The target is a TrmH-family RNA methyltransferase from the Terrabacteria group, possibly a single domain of it. The site covers its N-terminal strand, loop and helix, plus neighboring strands.

Target sequence: MQNNIINITSTSNETIKYFISLNDKKTRMNAKRFIVEGYHLVNEASKTNLLEAIISTDEKELKKINNVKRYLVNDAIINKIATTKNPQNILGIVKMLDHNITNLLPIIKGNKTKLIMLDDVNDPGNLGTIIRTAAGLGYDGIIMSPNTVDLYNEKVIRSTQGVMFKIPIIKANLQEIIKLLKKEKVFCIGTALTNAKDVKHITKKDKFAICLGNEAKGISKEVLDNMDENVKIAMKNDVESLNVSIAAGIIMYEMME

Starting nanobody: EVQLVESGGGVVQPGRSLRLSCAASGFKIGHLFLHWVRQAPGKGLEWIGNIGIFGDIYYNPSLKSLVTISRDDSTNTLYLQMNSLRAEDTAIYYCARDSEVEDDEIISSGLDYWGKGTLVTVSS

All structures and outcomes here come from computation, not experiment. Numbering is sequential along each chain, without an antibody scheme, and mutations are always in the binder.

## Variant 1

Q: Is Leu32Ile with Asp98Tyr and Glu100Lys an upgrade on the starting design?

A: No, a predicted downgrade. Originally, CDR1's Leu32 touches target Ile6, while CDR3's Asp98 and Glu100 hydrogen-bond to the target backbone. Added bulk or positive charge may disturb CDR3, but the variant cannot be placed reliably.

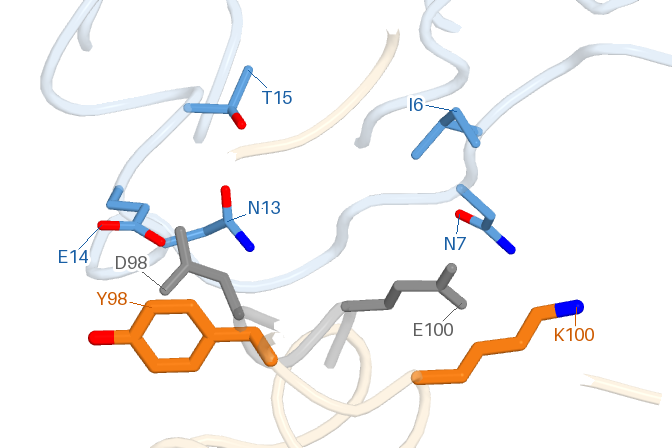
Glu100Lys and Asp98Tyr near target Ile6, Asn13 and Glu14, with old side chains gray, new ones orange and target residues blue. These views use one predicted model apiece and draw its polar contacts as dashes; the discussion ignores those that don't recur across predictions.

## Variant 2

Q: How is predicted binding affected by His31Met with Gly110Arg?

A: Positively, making this the current lead. In CDR1, Met31 keeps histidine's contacts and also packs against target Tyr71. In CDR3, where glycine had no lasting contact, Arg110 forms a salt bridge with target Glu14 and hydrogen-bonds to the Ser12 backbone, despite the target's positive Lys17 nearby. Either mutation could explain the gain.

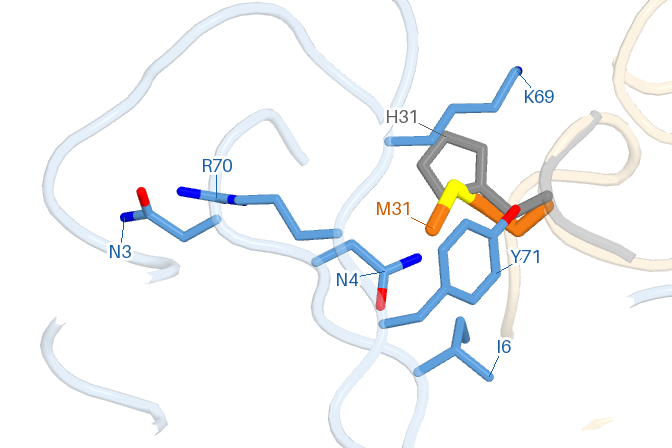
His31Met beside target Ile6, Lys69 and Tyr71.

## Variant 3

Q: After Glu100Thr, does predicted binding go down?

A: No, it goes up, and the mutation is kept. Thr100 preserves the backbone pairing with target Thr9 and Ser10, adds a hydrogen bond to Thr9 and rests against Ile8. Its short, branched side chain probably suits this strand-like arrangement.

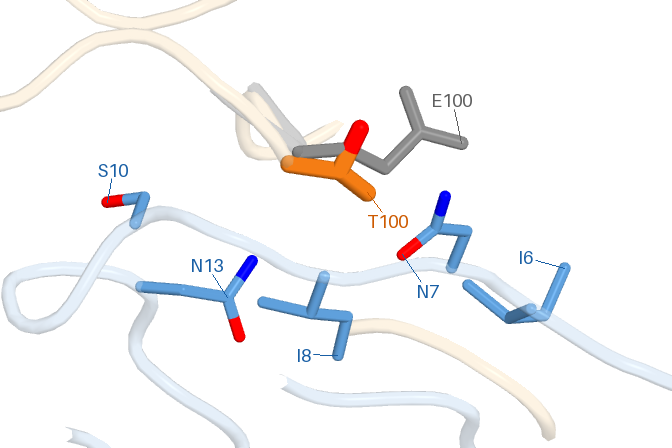
Glu100Thr near target Ile8 and Ser10.

## Variant 4

Q: Do Met31Glu, Phe33Ser and Thr100Leu compromise binding relative to the current lead?

A: Yes, severely, according to the prediction. No dependable complex emerges. Glutamate puts charge where methionine met target Ile6 and Tyr71, serine removes the CDR1 ring lying against target Glu14, Thr15 and Tyr18, and leucine adds bulk beside target Ile8. Any could contribute.

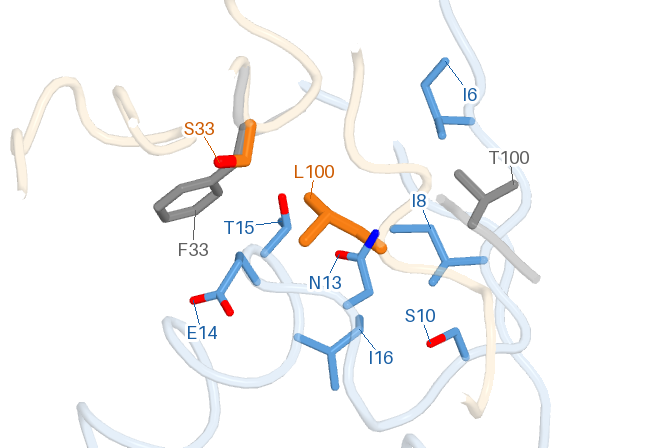
Thr100Leu and Phe33Ser, overlaid on the earlier pose near target Ile8, Glu14 and Thr15.

## Variant 5

Q: Is Phe33Leu with Asp56Ala an upgrade?

A: No, a large predicted downgrade, with no convincing binding mode. Both original residues engage target Tyr18: Phe33 by packing, CDR2's Asp56 by a hydrogen bond. Losing the ring and the carboxylate may leave that tyrosine poorly held.

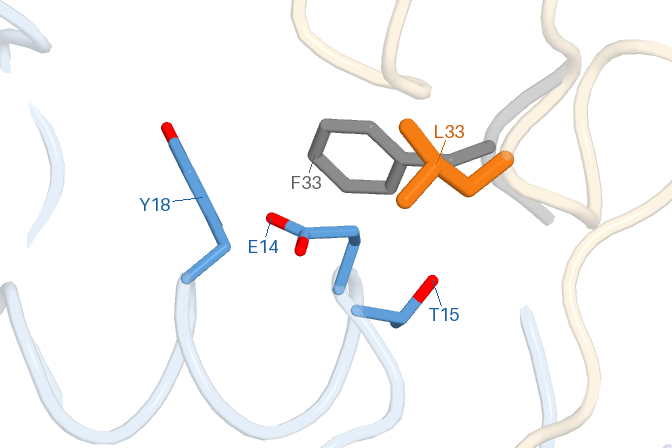
Phe33Leu, overlaid on the earlier pose near target Glu14, Thr15 and Tyr18.

## Variant 6

Q: How is modelled binding affected by Ile53Phe with Asp103Ile?

A: Very negatively, and the binder's placement becomes uncertain. CDR2's Ile53 fits among target Thr15, Phe19, Lys69 and Tyr71, where a ring may be too large. CDR3's Asp103 hydrogen-bonds along the target's Ser10–Ser12 loop, which an isoleucine side chain cannot do.

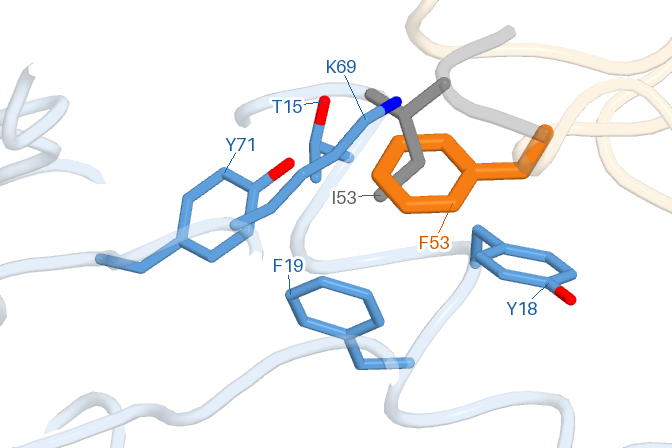
Ile53Phe among target Thr15, Phe19, Lys69 and Tyr71.

## Variant 7

Q: After Lys28Gln and Phe54Tyr, does predicted binding go down?

A: Yes, sharply, leaving no trustworthy structure. CDR1's Lys28 only grazes target Asn4, whereas CDR2's Phe54 nestles among target Tyr18, Arg33, Glu52, Lys69 and Ile93. An added hydroxyl might crowd that pocket, though neither mutation is tested alone.

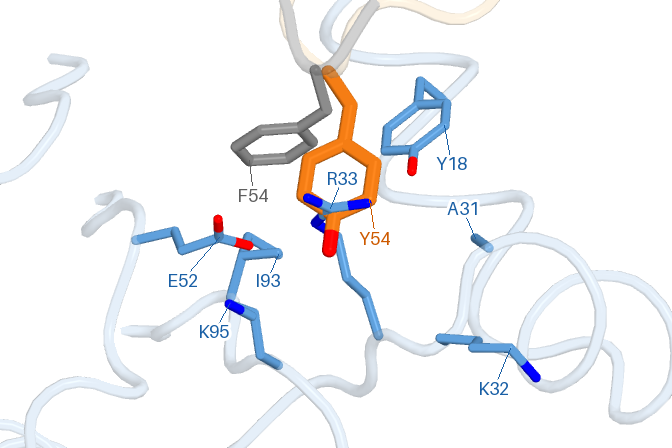
Phe54Tyr, overlaid on the earlier pose near target Tyr18, Arg33, Glu52 and Ile93.

## Variant 8

Q: Does Phe54Thr compromise binding relative to the current lead?

A: Yes, the expected loss is large, and the binder finds no clear orientation. Threonine is probably too short and polar to replace the ring's packing against target Tyr18, Ile93 and their neighbors.

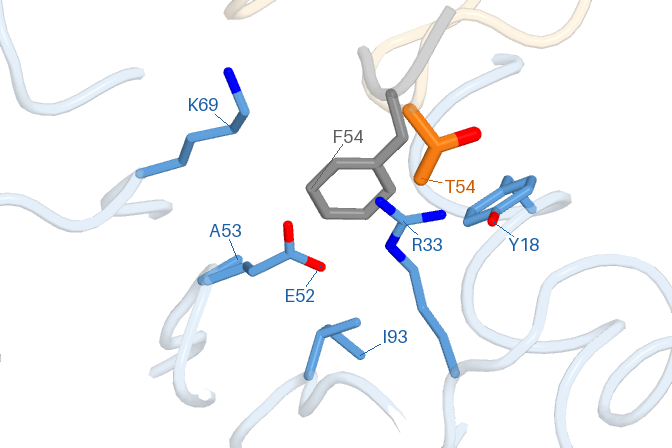
Phe54Thr, overlaid on the earlier pose near target Tyr18, Lys69 and Ile93.

## Variant 9

Q: Is Thr100Phe with Arg110Gly an upgrade?

A: No, a steep computed downgrade, without a reliable complex. Glycine gives up the salt bridge to target Glu14, while phenylalanine may crowd target Ile8 and disrupt the adjacent backbone pairing.

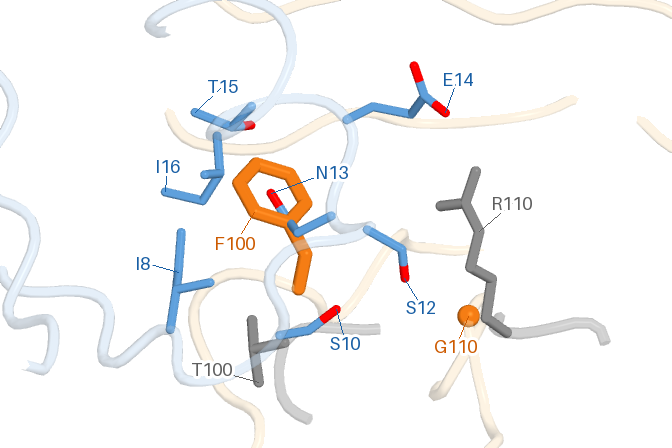
Thr100Phe and Arg110Gly, overlaid on the earlier pose near target Ile8, Ser12 and Glu14.

## Variant 10

Q: How is predicted binding affected by Thr100Ile?

A: Very negatively, and the docking is unresolved. Isoleucine keeps threonine's branching but replaces its hydroxyl with an ethyl group. Since the longer glutamate was tolerated, the likely problem beside target Ile8 is lost polarity or branched bulk rather than length.

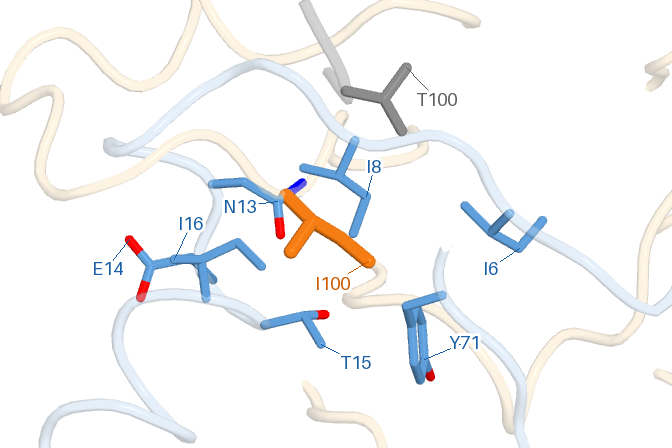
Thr100Ile, overlaid on the earlier pose near target Ile8 and Asn13.

## Variant 11

Q: After Met31His, Arg110Gly and Asp112Ser, does modelled binding go down?

A: Yes, it drops. The two reversions remove Met31's packing against target Tyr71 and Arg110's bonds to target Ser12 and Glu14. Thr100 also loses contacts, and new ones from binder His35 and Val101 apparently fail to compensate. CDR3 position 112 has no persistent contact either way.

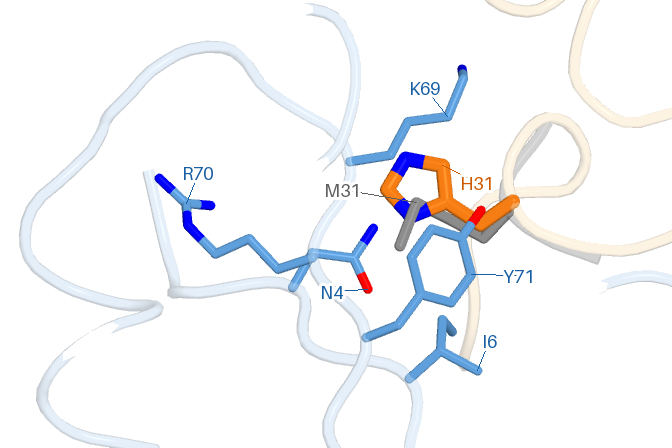
Met31His beside target Ile6, Lys69 and Tyr71.

## Variant 12

Q: Do Asp103Asn and Arg110Lys compromise predicted binding?

A: No, the variant roughly matches the current lead, but is not adopted. Both positions lose their hold on the target's Ser10–Glu14 stretch, while binder Leu32 and Glu102 gain contacts with target Ile8 and Thr11, respectively. The contacts do not readily explain so little change.

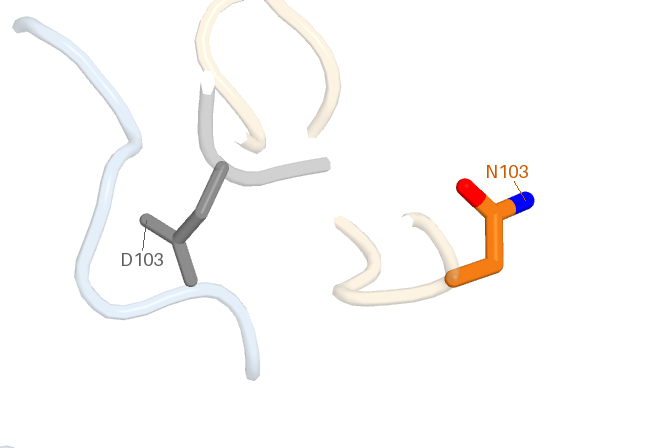
Asp103Asn, with the old binder overlaid on the new pose and no target residue close enough to draw.

## Variant 13

Q: Is Phe54Leu an upgrade?

A: No, a major predicted downgrade, with no well-defined placement. Leucine is hydrophobic, yet fares badly like threonine and the tyrosine-containing variant. The pocket by target Tyr18 and Ile93 seems to prefer a flat, unsubstituted ring.

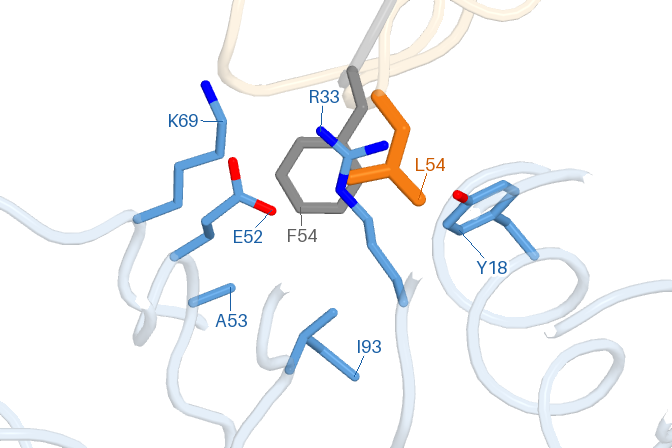
Phe54Leu, overlaid on the earlier pose near target Tyr18, Arg33 and Ile93.

## Variant 14

Q: How is computed binding affected by Leu34Met, Val101Asp and Glu102Ile?

A: Positively, and all three join the current lead. CDR1 position 34 makes no stable contact, and CDR3 position 101 still only brushes target Thr9 and Ser10. Ile102 keeps a backbone hydrogen bond to target Ser12. Bonds to target Ser10 are lost at binder positions 102 and 103 but gained at 99 and 100. CDR3 may settle more favorably, though no single mutation can be credited.

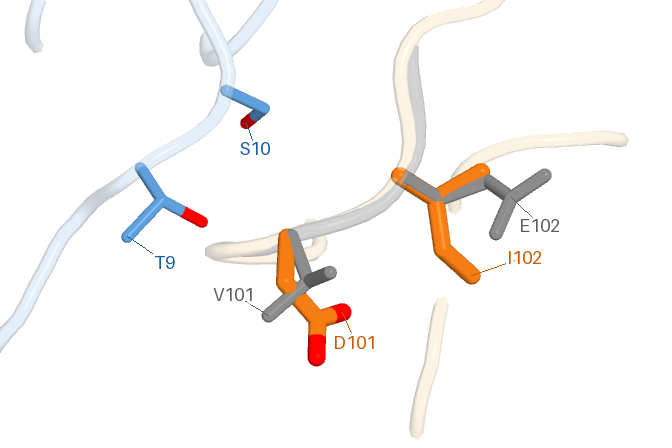
Glu102Ile and Val101Asp near target Thr9 and Ser10.

## Variant 15

Q: After Asp98Asn, does predicted binding go down?

A: Yes, so Asp98 stays. Asparagine removes a negative charge beside target Glu14 and keeps the hydrogen bonds to target Asn13 and the Glu14 backbone. However, binder Arg110 stops packing against that glutamate, and binder Ser99 loses its bond to target Ser10. Aspartate may help organize CDR3.

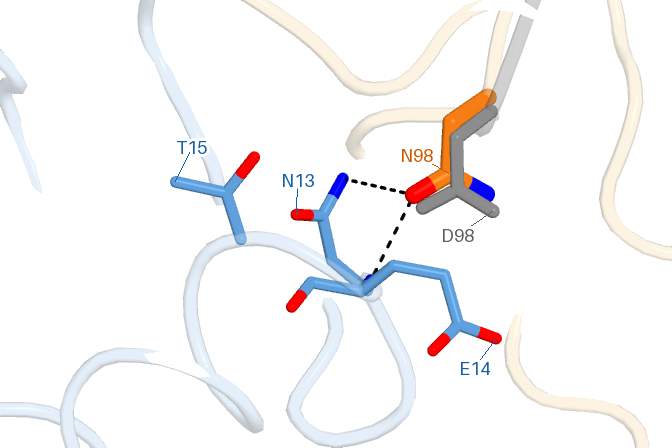
Asp98Asn beside target Asn13, Glu14 and Thr15.

## What this target wants

The best design is variant 14, predicted to be far better than the start. It carries His31Met, Leu34Met, Glu100Thr, Val101Asp, Glu102Ile and Gly110Arg.

Final sequence: EVQLVESGGGVVQPGRSLRLSCAASGFKIGMLFMHWVRQAPGKGLEWIGNIGIFGDIYYNPSLKSLVTISRDDSTNTLYLQMNSLRAEDTAIYYCARDSTDIDDEIISSRLDYWGKGTLVTVSS

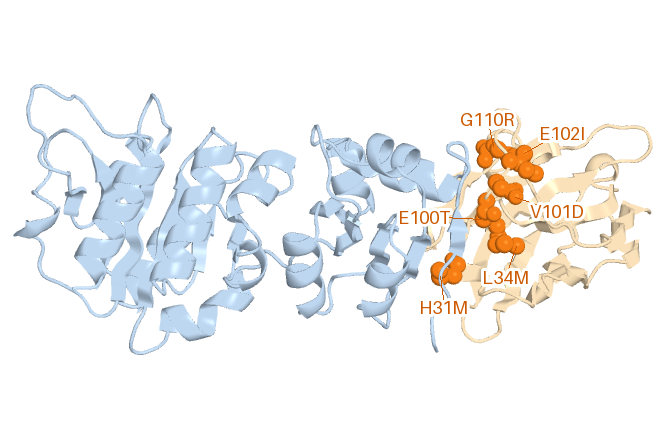
The final complex, with the target pale blue, the binder pale orange and mutated side chains as orange spheres.

The predictions most clearly favor phenylalanine at binder position 54, against target Tyr18 and Ile93; small, polar threonine at 100, pairing with the target's Thr9–Ser10 backbone; and aspartate at 98, beside target Asn13 and Glu14. Combined mutations give weaker support to hydrophobic packing by binder Met31, Phe33 and Ile53. Binder Asp103 and Arg110 supply polar contacts, but tolerate a joint conservative swap.

The predictions argue against shrinking the ring at 54, putting larger hydrophobic residues at 100, or neutralizing Asp98 merely because a like charge sits nearby.